Designing a miniprotein binder for a Halostella HalOD1 protein

The target is a HalOD1 output domain-containing protein from Halostella.

Target sequence: MGDSDIHRVGTASNDADEQPGTVPDQNDIVERTFEPGANPASEAVVYALSDAADTDPFDIDPLHESVDTDALDALIRRGERSTALSFVHADHYVSVSGAGRVVVAPEKTD

Starting binder sequence: NSVTFSPEGEELEFSAGKKKLTLDDIKEIIEELKEYGLSVNDEESLKNMFFFYLIGFFDDDLSEEDKRELAEAAFRIIIKAVKKALKQ

Structure prediction before any mutation:
Amino acid sequence: MGDSDIHRVGTASNDADEQPGTVPDQNDIVERTFEPGANPASEAVVYALSDAADTDPFDIDPLHESVDTDALDALIRRGERSTALSFVHADHYVSVSGAGRVVVAPEKTD
Amino acid sequence: NSVTFSPEGEELEFSAGKKKLTLDDIKEIIEELKEYGLSVNDEESLKNMFFFYLIGFFDDDLSEEDKRELAEAAFRIIIKAVKKALKQ
Repeated sequence: MGDSDIHRVGTASNDADEQPGTVPDQNDIVERTFEPGANPASEAVVYALSDAADTDPFDIDPLHESVDTDALDALIRRGERSTALSFVHADHYVSVSGAGRVVVAPEKTD
Repeated sequence: NSVTFSPEGEELEFSAGKKKLTLDDIKEIIEELKEYGLSVNDEESLKNMFFFYLIGFFDDDLSEEDKRELAEAAFRIIIKAVKKALKQ
């Protein structure tokens, strides 16, 4: 009698498997906030791209290849809260506003 | 609520208040300027033409000095995007 060969049914404890952290969703837009008077918009954009791409900030392609970073920083710092700029960098859509909000989403298809 | 994405104008979009300027809008302005003999390589002429447009983009309650500085920053962003797009 050899009846010790058992095919496993999946484990039933999948309802408590919470992911670590609730911050970035891999399928969604990365949103970050910053204080325009305290931090440059270009810095906030780099950190948001780092999160969205799951890449070290130092490995992000230089932002100045896509946008004049000094002008970006000045525009967001001195602009009204409603001021916003959108552009593409490192295969991501980037949006940054005078309200201190950065939104990054993956570029769709390539 | 002025944060937007624009799939069709993916290289650049600028907004302030309820006004929006896309790269396509800028390309149309450049084509119109060419009819008057202006070139994108003549940055001073482009700056002067865009400056009138950009000044009107910002809230009338801002001082003229603030509007001027914001318009200059916006122009620097715009001209870089235009030059990159035209080199393609």

All structures and binding changes described here come from computer prediction, not laboratory measurement.

Problem 1. What does G17Y, in a binder loop, do to the starting design?

Solution. Computed binding is essentially unchanged. Glycine and tyrosine both hydrogen-bond to target S82 through their backbone, which needs no particular side chain, and the new ring finds no steady partner. The starting design remains the current lead.

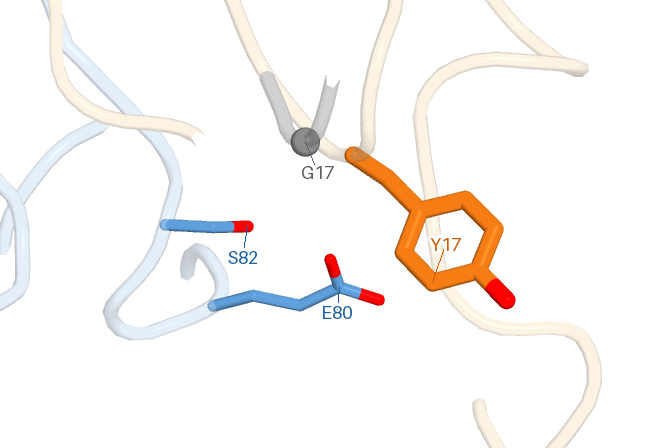
Binder G17Y near target E80 and S82, with the old side chain gray, the new one orange and target residues blue. These views use one predicted model apiece and draw its polar contacts as dashes; only those that persist from model to model count as bonds in the text.

Problem 2. How does S2P+E8Y, in the binder's N-terminal loop, compare with the current lead?

Solution. It is a better predicted binder. Position 2 makes no steady contact as serine or proline. E8 made none either, but Y8 packs against target A105. An aromatic ring covering a small nonpolar side chain is a plausible source of the gain, although neither mutation is tested alone. Both are carried forward in the new lead.

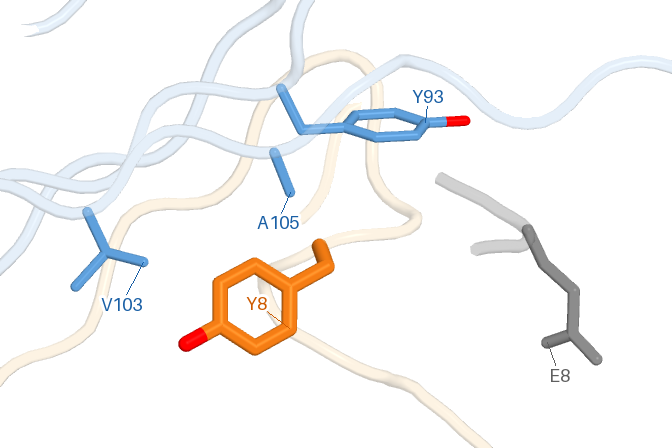
E8Y near target Y93, V103 and A105, with the old binder laid onto the new pose.

Problem 3. What follows from S15Q+K80S, in the binder's first strand and third helix?

Solution. Computed binding goes down. Q15 keeps the backbone pairing that S15 had with target A84. K80, however, hydrogen-bonded to the backbone of target H64 and lay against S66 and V67, and S80 does none of this. Serine's short reach is the likelier cause, and the pair is dropped.

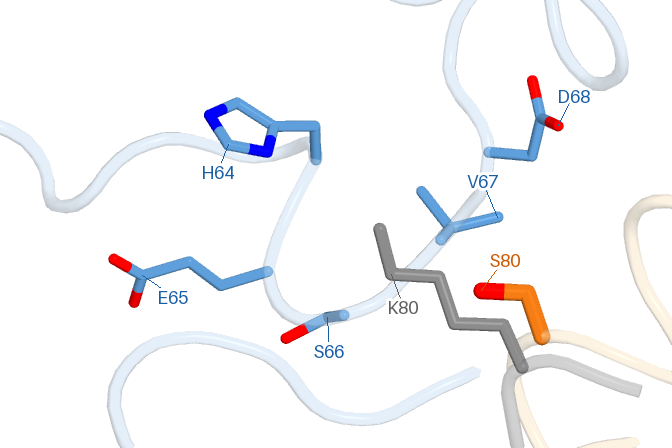
K80S beside target H64, E65, S66, V67 and D68.

Problem 4. What is the effect of V3L, near the binder's N-terminus?

Solution. The mutant scores level with the current lead, which stays. Neither valine nor leucine holds a steady contact here, so the extra carbon apparently has nothing to pack against.

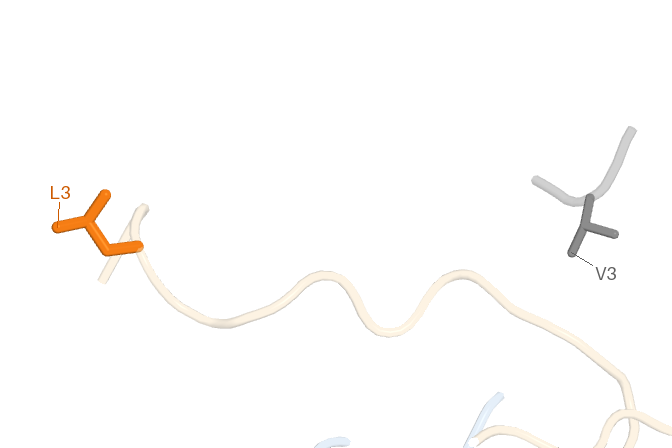
V3L with the old binder laid onto the new pose and no target residue close enough to draw.

Problem 5. How does T4I+E10G+E11K+A73L, spanning the N-terminal loop and third helix, fare?

Solution. Predicted binding hardly moves. Positions 4 and 10 contribute little contact before or after. K11 gains packing and backbone pairing with target V88, and L73 adds target A74 to the A71 and L75 that alanine touched. Meanwhile binder Y8 loses target A105, and binder L70 loses target L75 and G79. Gains and losses may cancel, and nothing is kept.

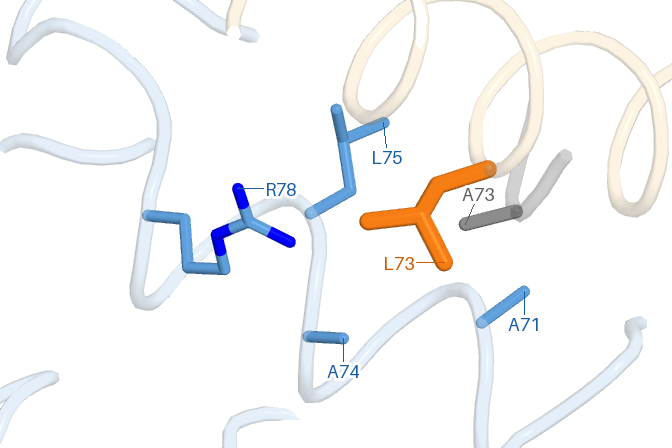
A73L with target A71, A74, L75 and R78.

Problem 6. What happens with R76K+K84R, both in the third helix?

Solution. This is a poorer predicted binder. K76 still lies against target D68 and A71, but lacks the salt bridge R76 made with D68. Arginine's longer, forked side chain may suit that carboxylate better. R84 gains hydrogen bonds to target S66 and the E65 backbone, while binder Y8 loses target A105. The lost salt bridge is a reasonable but unisolated suspect, and the lead stands.

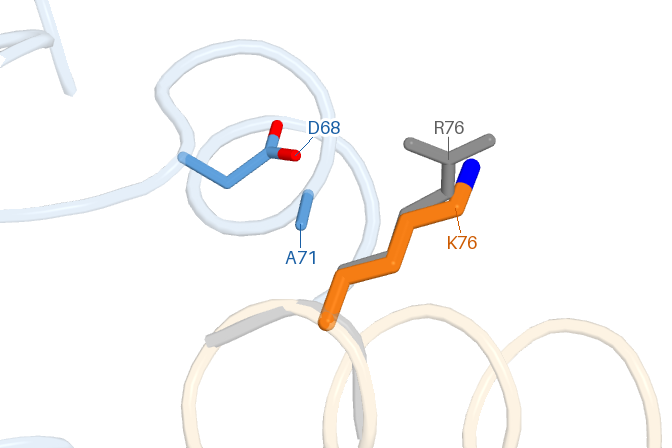
R76K beside target D68 and A71.

Problem 7. How does A16S+L62F+A73E+K84F compare with the current lead?

Solution. It scores far below the lead and is discarded. The prediction cannot place the binder reliably, so only the old contacts offer clues. Positions 16, 62 and 84 merely grazed the target, whereas A73 sat against target A71 and L75. That nonpolar spot accepted leucine earlier, and burying a charged glutamate there could be costly. The other mutations may share the blame.

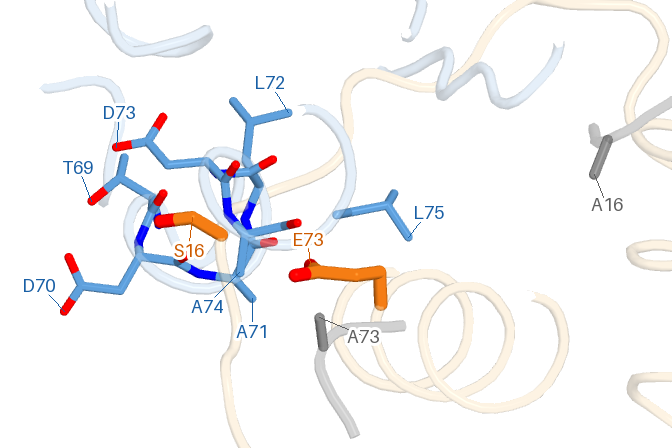
A73E and A16S laid onto the earlier design's pose, with the target stretch from T69 to L75, including A71.

Problem 8. What does A16V, in the first strand, do?

Solution. Computed binding goes up. Alanine only brushed target S82 and T83, while valine packs against T83. Its branched side chain also favors strand geometry, so it may both fill space and steady the pairing with the target. Elsewhere, the backbone of binder D59 hydrogen-bonds to target E80, and binder I77 reaches target L75. This single mutation earns the credit and joins S2P+E8Y in the current lead.

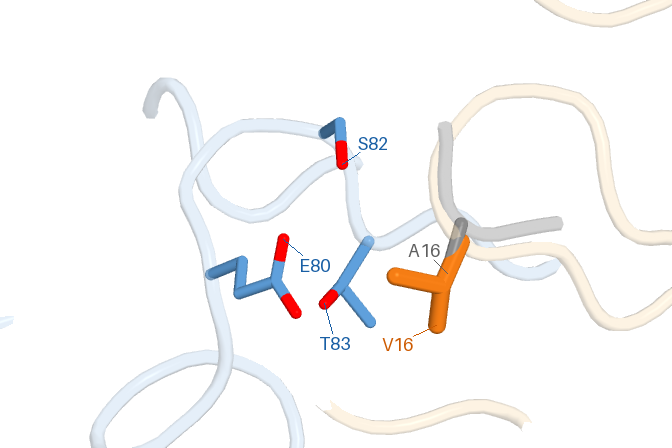
A16V next to target E80, S82 and T83.

Problem 9. What comes of Y8I+I77P, in the N-terminal loop and third helix?

Solution. The mutant is a far poorer predicted binder, with no trustworthy placement on the target. In the lead, Y8 packs against target Y93 and A105, and I77 nestles among target V67, A71, L72, L75 and L85. Proline is smaller than isoleucine and cannot donate a helical backbone hydrogen bond, so it probably disrupts both helix and packing. Losing the tyrosine may add to the damage. Neither mutation is kept.

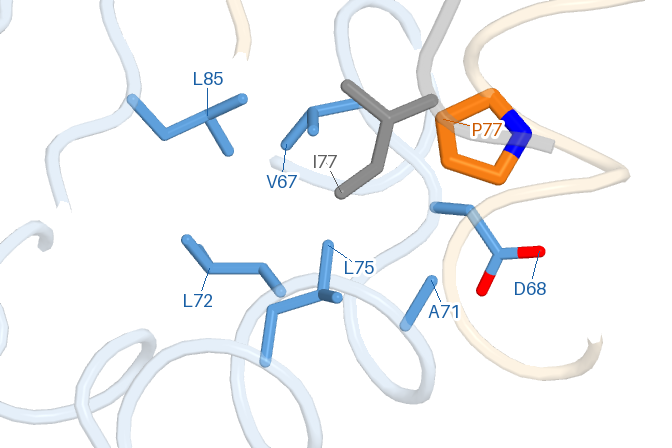
I77P among target V67, D68, A71, L72, L75 and L85.

Problem 10. How does V3K+V16N+F58W+L70F, spread along the binder, perform?

Solution. It scores below the current lead, and the binder shifts on the target. K3 gains packing against target Y93. N16 makes a backbone hydrogen bond to target S82 but gives up valine's packing on T83. W58 still touches target L75, and F70 still touches L75, R78 and G79, so the larger side chains find no new partners. Their bulk or the loss of V16 could explain the decline, and the lead is retained.

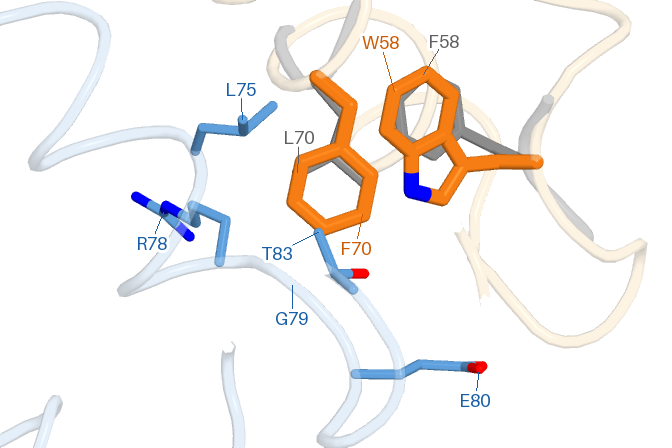
L70F and F58W by target L75, R78, G79, E80 and T83, with the old binder laid onto the new pose.

Problem 11. What is the effect of K27R, in the first helix?

Solution. Computed binding holds steady, and so does the lead. Neither residue engages the target, and the charge is conserved. Binder F5 loses target A84 and S95, and binder P7 loses target A105, which suggests these loop contacts are loosely held and dispensable.

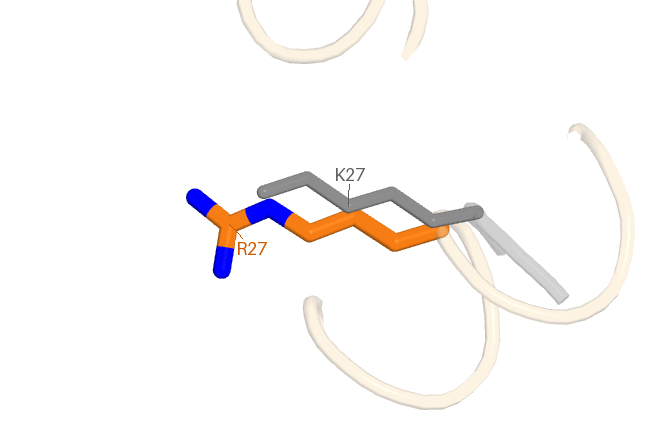
K27R, with no target residue near enough to draw.

Problem 12. How does S6F+F14L, in the N-terminal loop and first strand, fare?

Solution. It scores about even with the current lead and is not adopted. Serine had no steady contact, whereas F6 lies across target Y93, S95, V103 and A105. L14 keeps phenylalanine's contact with target L75 and adds L85. Binder F5 and P7 lose the same contacts as in the previous mutant. The contacts do not explain why the added packing brings no gain.

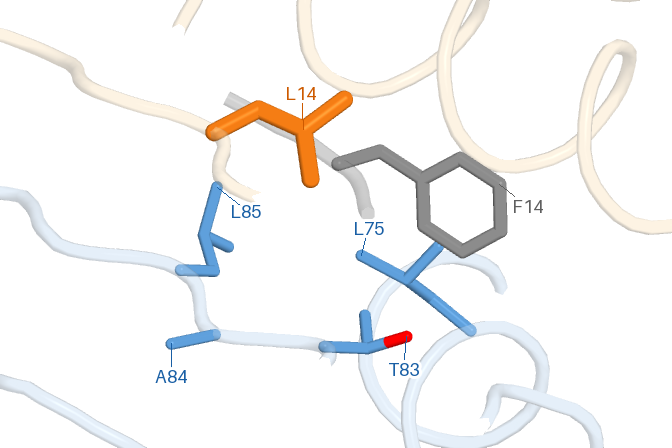
F14L with target L75, T83, A84 and L85.

Problem 13. What does V3L do in a lead that now carries V16?

Solution. Predicted binding is again unchanged. Both valine and leucine only skim target R101, so this position seems too peripheral for the swap to matter. V3 stays.

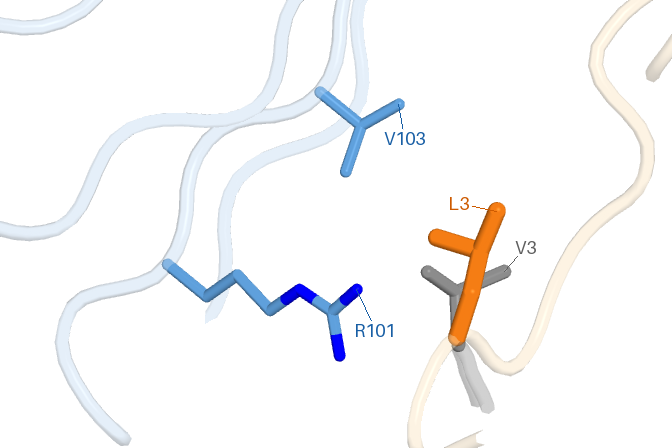
V3L near target R101 and V103.

Problem 14. What does F14L do alone?

Solution. It is neither a better nor a poorer predicted binder. Leucine touches target L75 and L85, where phenylalanine touched L75, so either hydrophobic side chain appears adequate. Comparison with S6F+F14L also suggests that S6F added little in that background. F14 is retained.

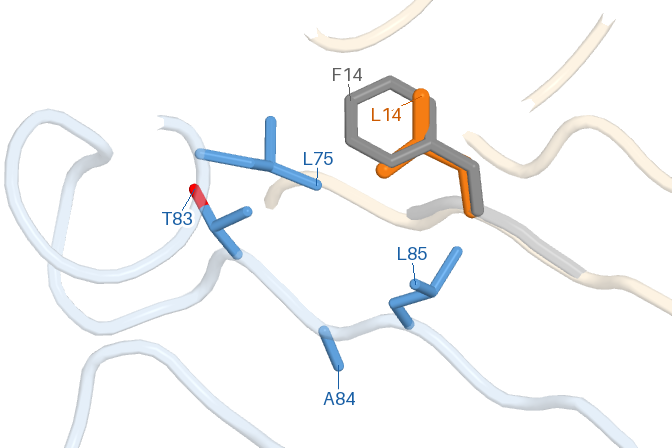
F14L beside target L75, T83, A84 and L85.

Problem 15. What follows from L70V, in the third helix?

Solution. Computed binding goes down. Leucine spanned target L75, R78 and G79, while the shorter valine reaches only R78 and is also less suited to a helix. Binder V16 loses target T83 and binder G17 loses its hydrogen bond to target S82, though other contacts form. Leucine's packing with L75 and G79 also vanished in the neutral mutant containing A73L, so reach may be only part of the reason. L70 stays.

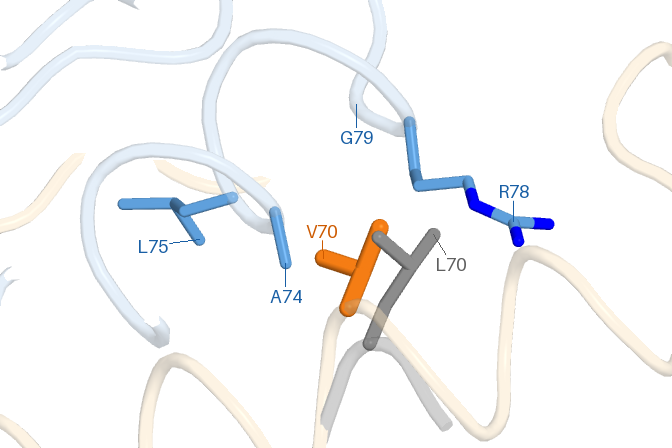
L70V with target A74, L75, R78 and G79.

Problem 16. How does L12I+K80Y, in the first strand and third helix, compare?

Solution. It scores below the current lead and is set aside. I12 packs against target L85, which leucine only grazed. In this lead, K80 hydrogen-bonds to the backbone of target E65. Y80 bonds to the H64 backbone instead and lies against H64, S66, V67 and D68. The added contact does not explain the decline. Both mutants that replace K80 lose its positive charge near acidic target residues, a possible common cause, but each carries another mutation.

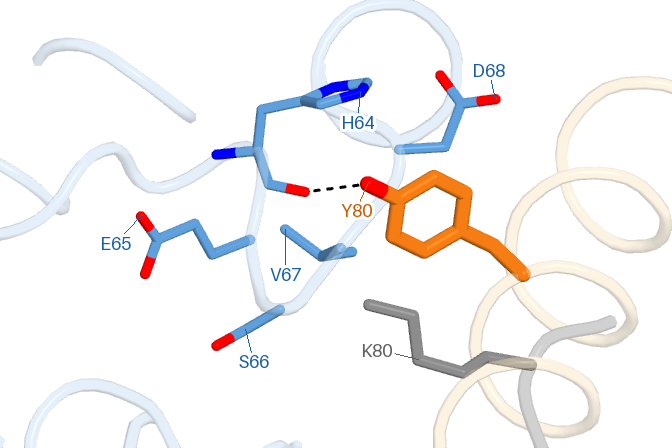
K80Y beside target H64, E65, S66, V67 and D68.

Problem 17. What happens with F5Y+S6F+D24K+I29K, in the N-terminal loop and first helix?

Solution. The mutant is a better predicted binder and becomes the current lead. F5 packed against target A84, S95, V96 and S97, whereas Y5 has no steady contact. F6 now covers target S95, V103 and A105, which serine did not. Positions 24 and 29 stay clear of the target, though their lysines might help through long-range attraction to this acidic protein. S6F gave no gain alongside F14L, so it cannot be credited alone.

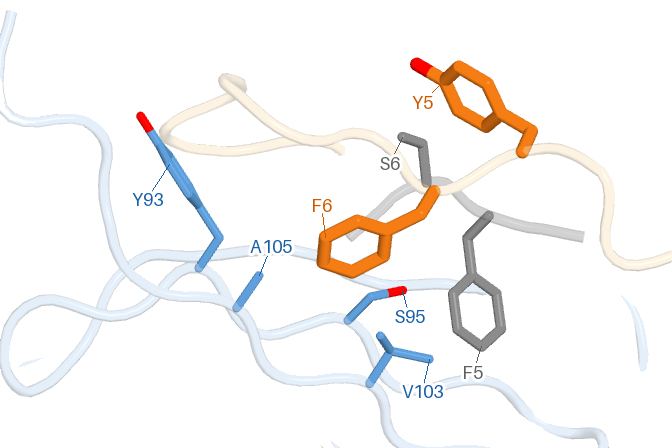
F5Y and S6F near target Y93, S95, V103 and A105, with the old binder laid onto the new pose.

The best design overall is this one, carrying S2P+F5Y+S6F+E8Y+A16V+D24K+I29K. It is a far better predicted binder than the start, and its interface is modelled with confidence.

Final binder sequence: NPVTYFPYGEELEFSVGKKKLTLKDIKEKIEELKEYGLSVNDEESLKNMFFFYLIGFFDDDLSEEDKRELAEAAFRIIIKAVKKALKQ

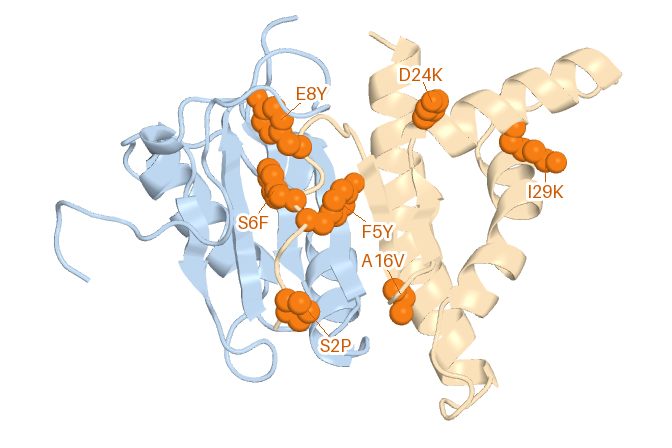
The whole final complex, with the target pale blue, the binder pale orange and side chains that differ from the start as orange spheres.

The predictions favor a binder that pairs a strand with the target's edge and lays a helix alongside. Binder E13 and S15 pair through their backbones with target S86 and A84, and a small branched valine at 16 packs against target T83. Binder F14 and F58 cover target L75, with leucine serving equally at 14. In the N-terminal loop, the best design places aromatic rings at 6 and 8 over the target surface around Y93, V103 and A105.

Along the helix, the predictions favor leucine at 70, a nonpolar residue at 73 and isoleucine at 77, facing the hydrophobic patch around target A71 and L75. Charged residues border this patch: binder D66 and E69 pair with target R78, binder R76 pairs with target D68, and binder K80 reaches the target backbone at H64.

The clearest single change to avoid is shortening L70 to valine. Proline at 77, glutamate at 73, a polar residue at 16 and replacement of R76 or K80 all appear in poorer predicted binders, though only in combination with other mutations. Extra contact alone is no guarantee of better computed binding.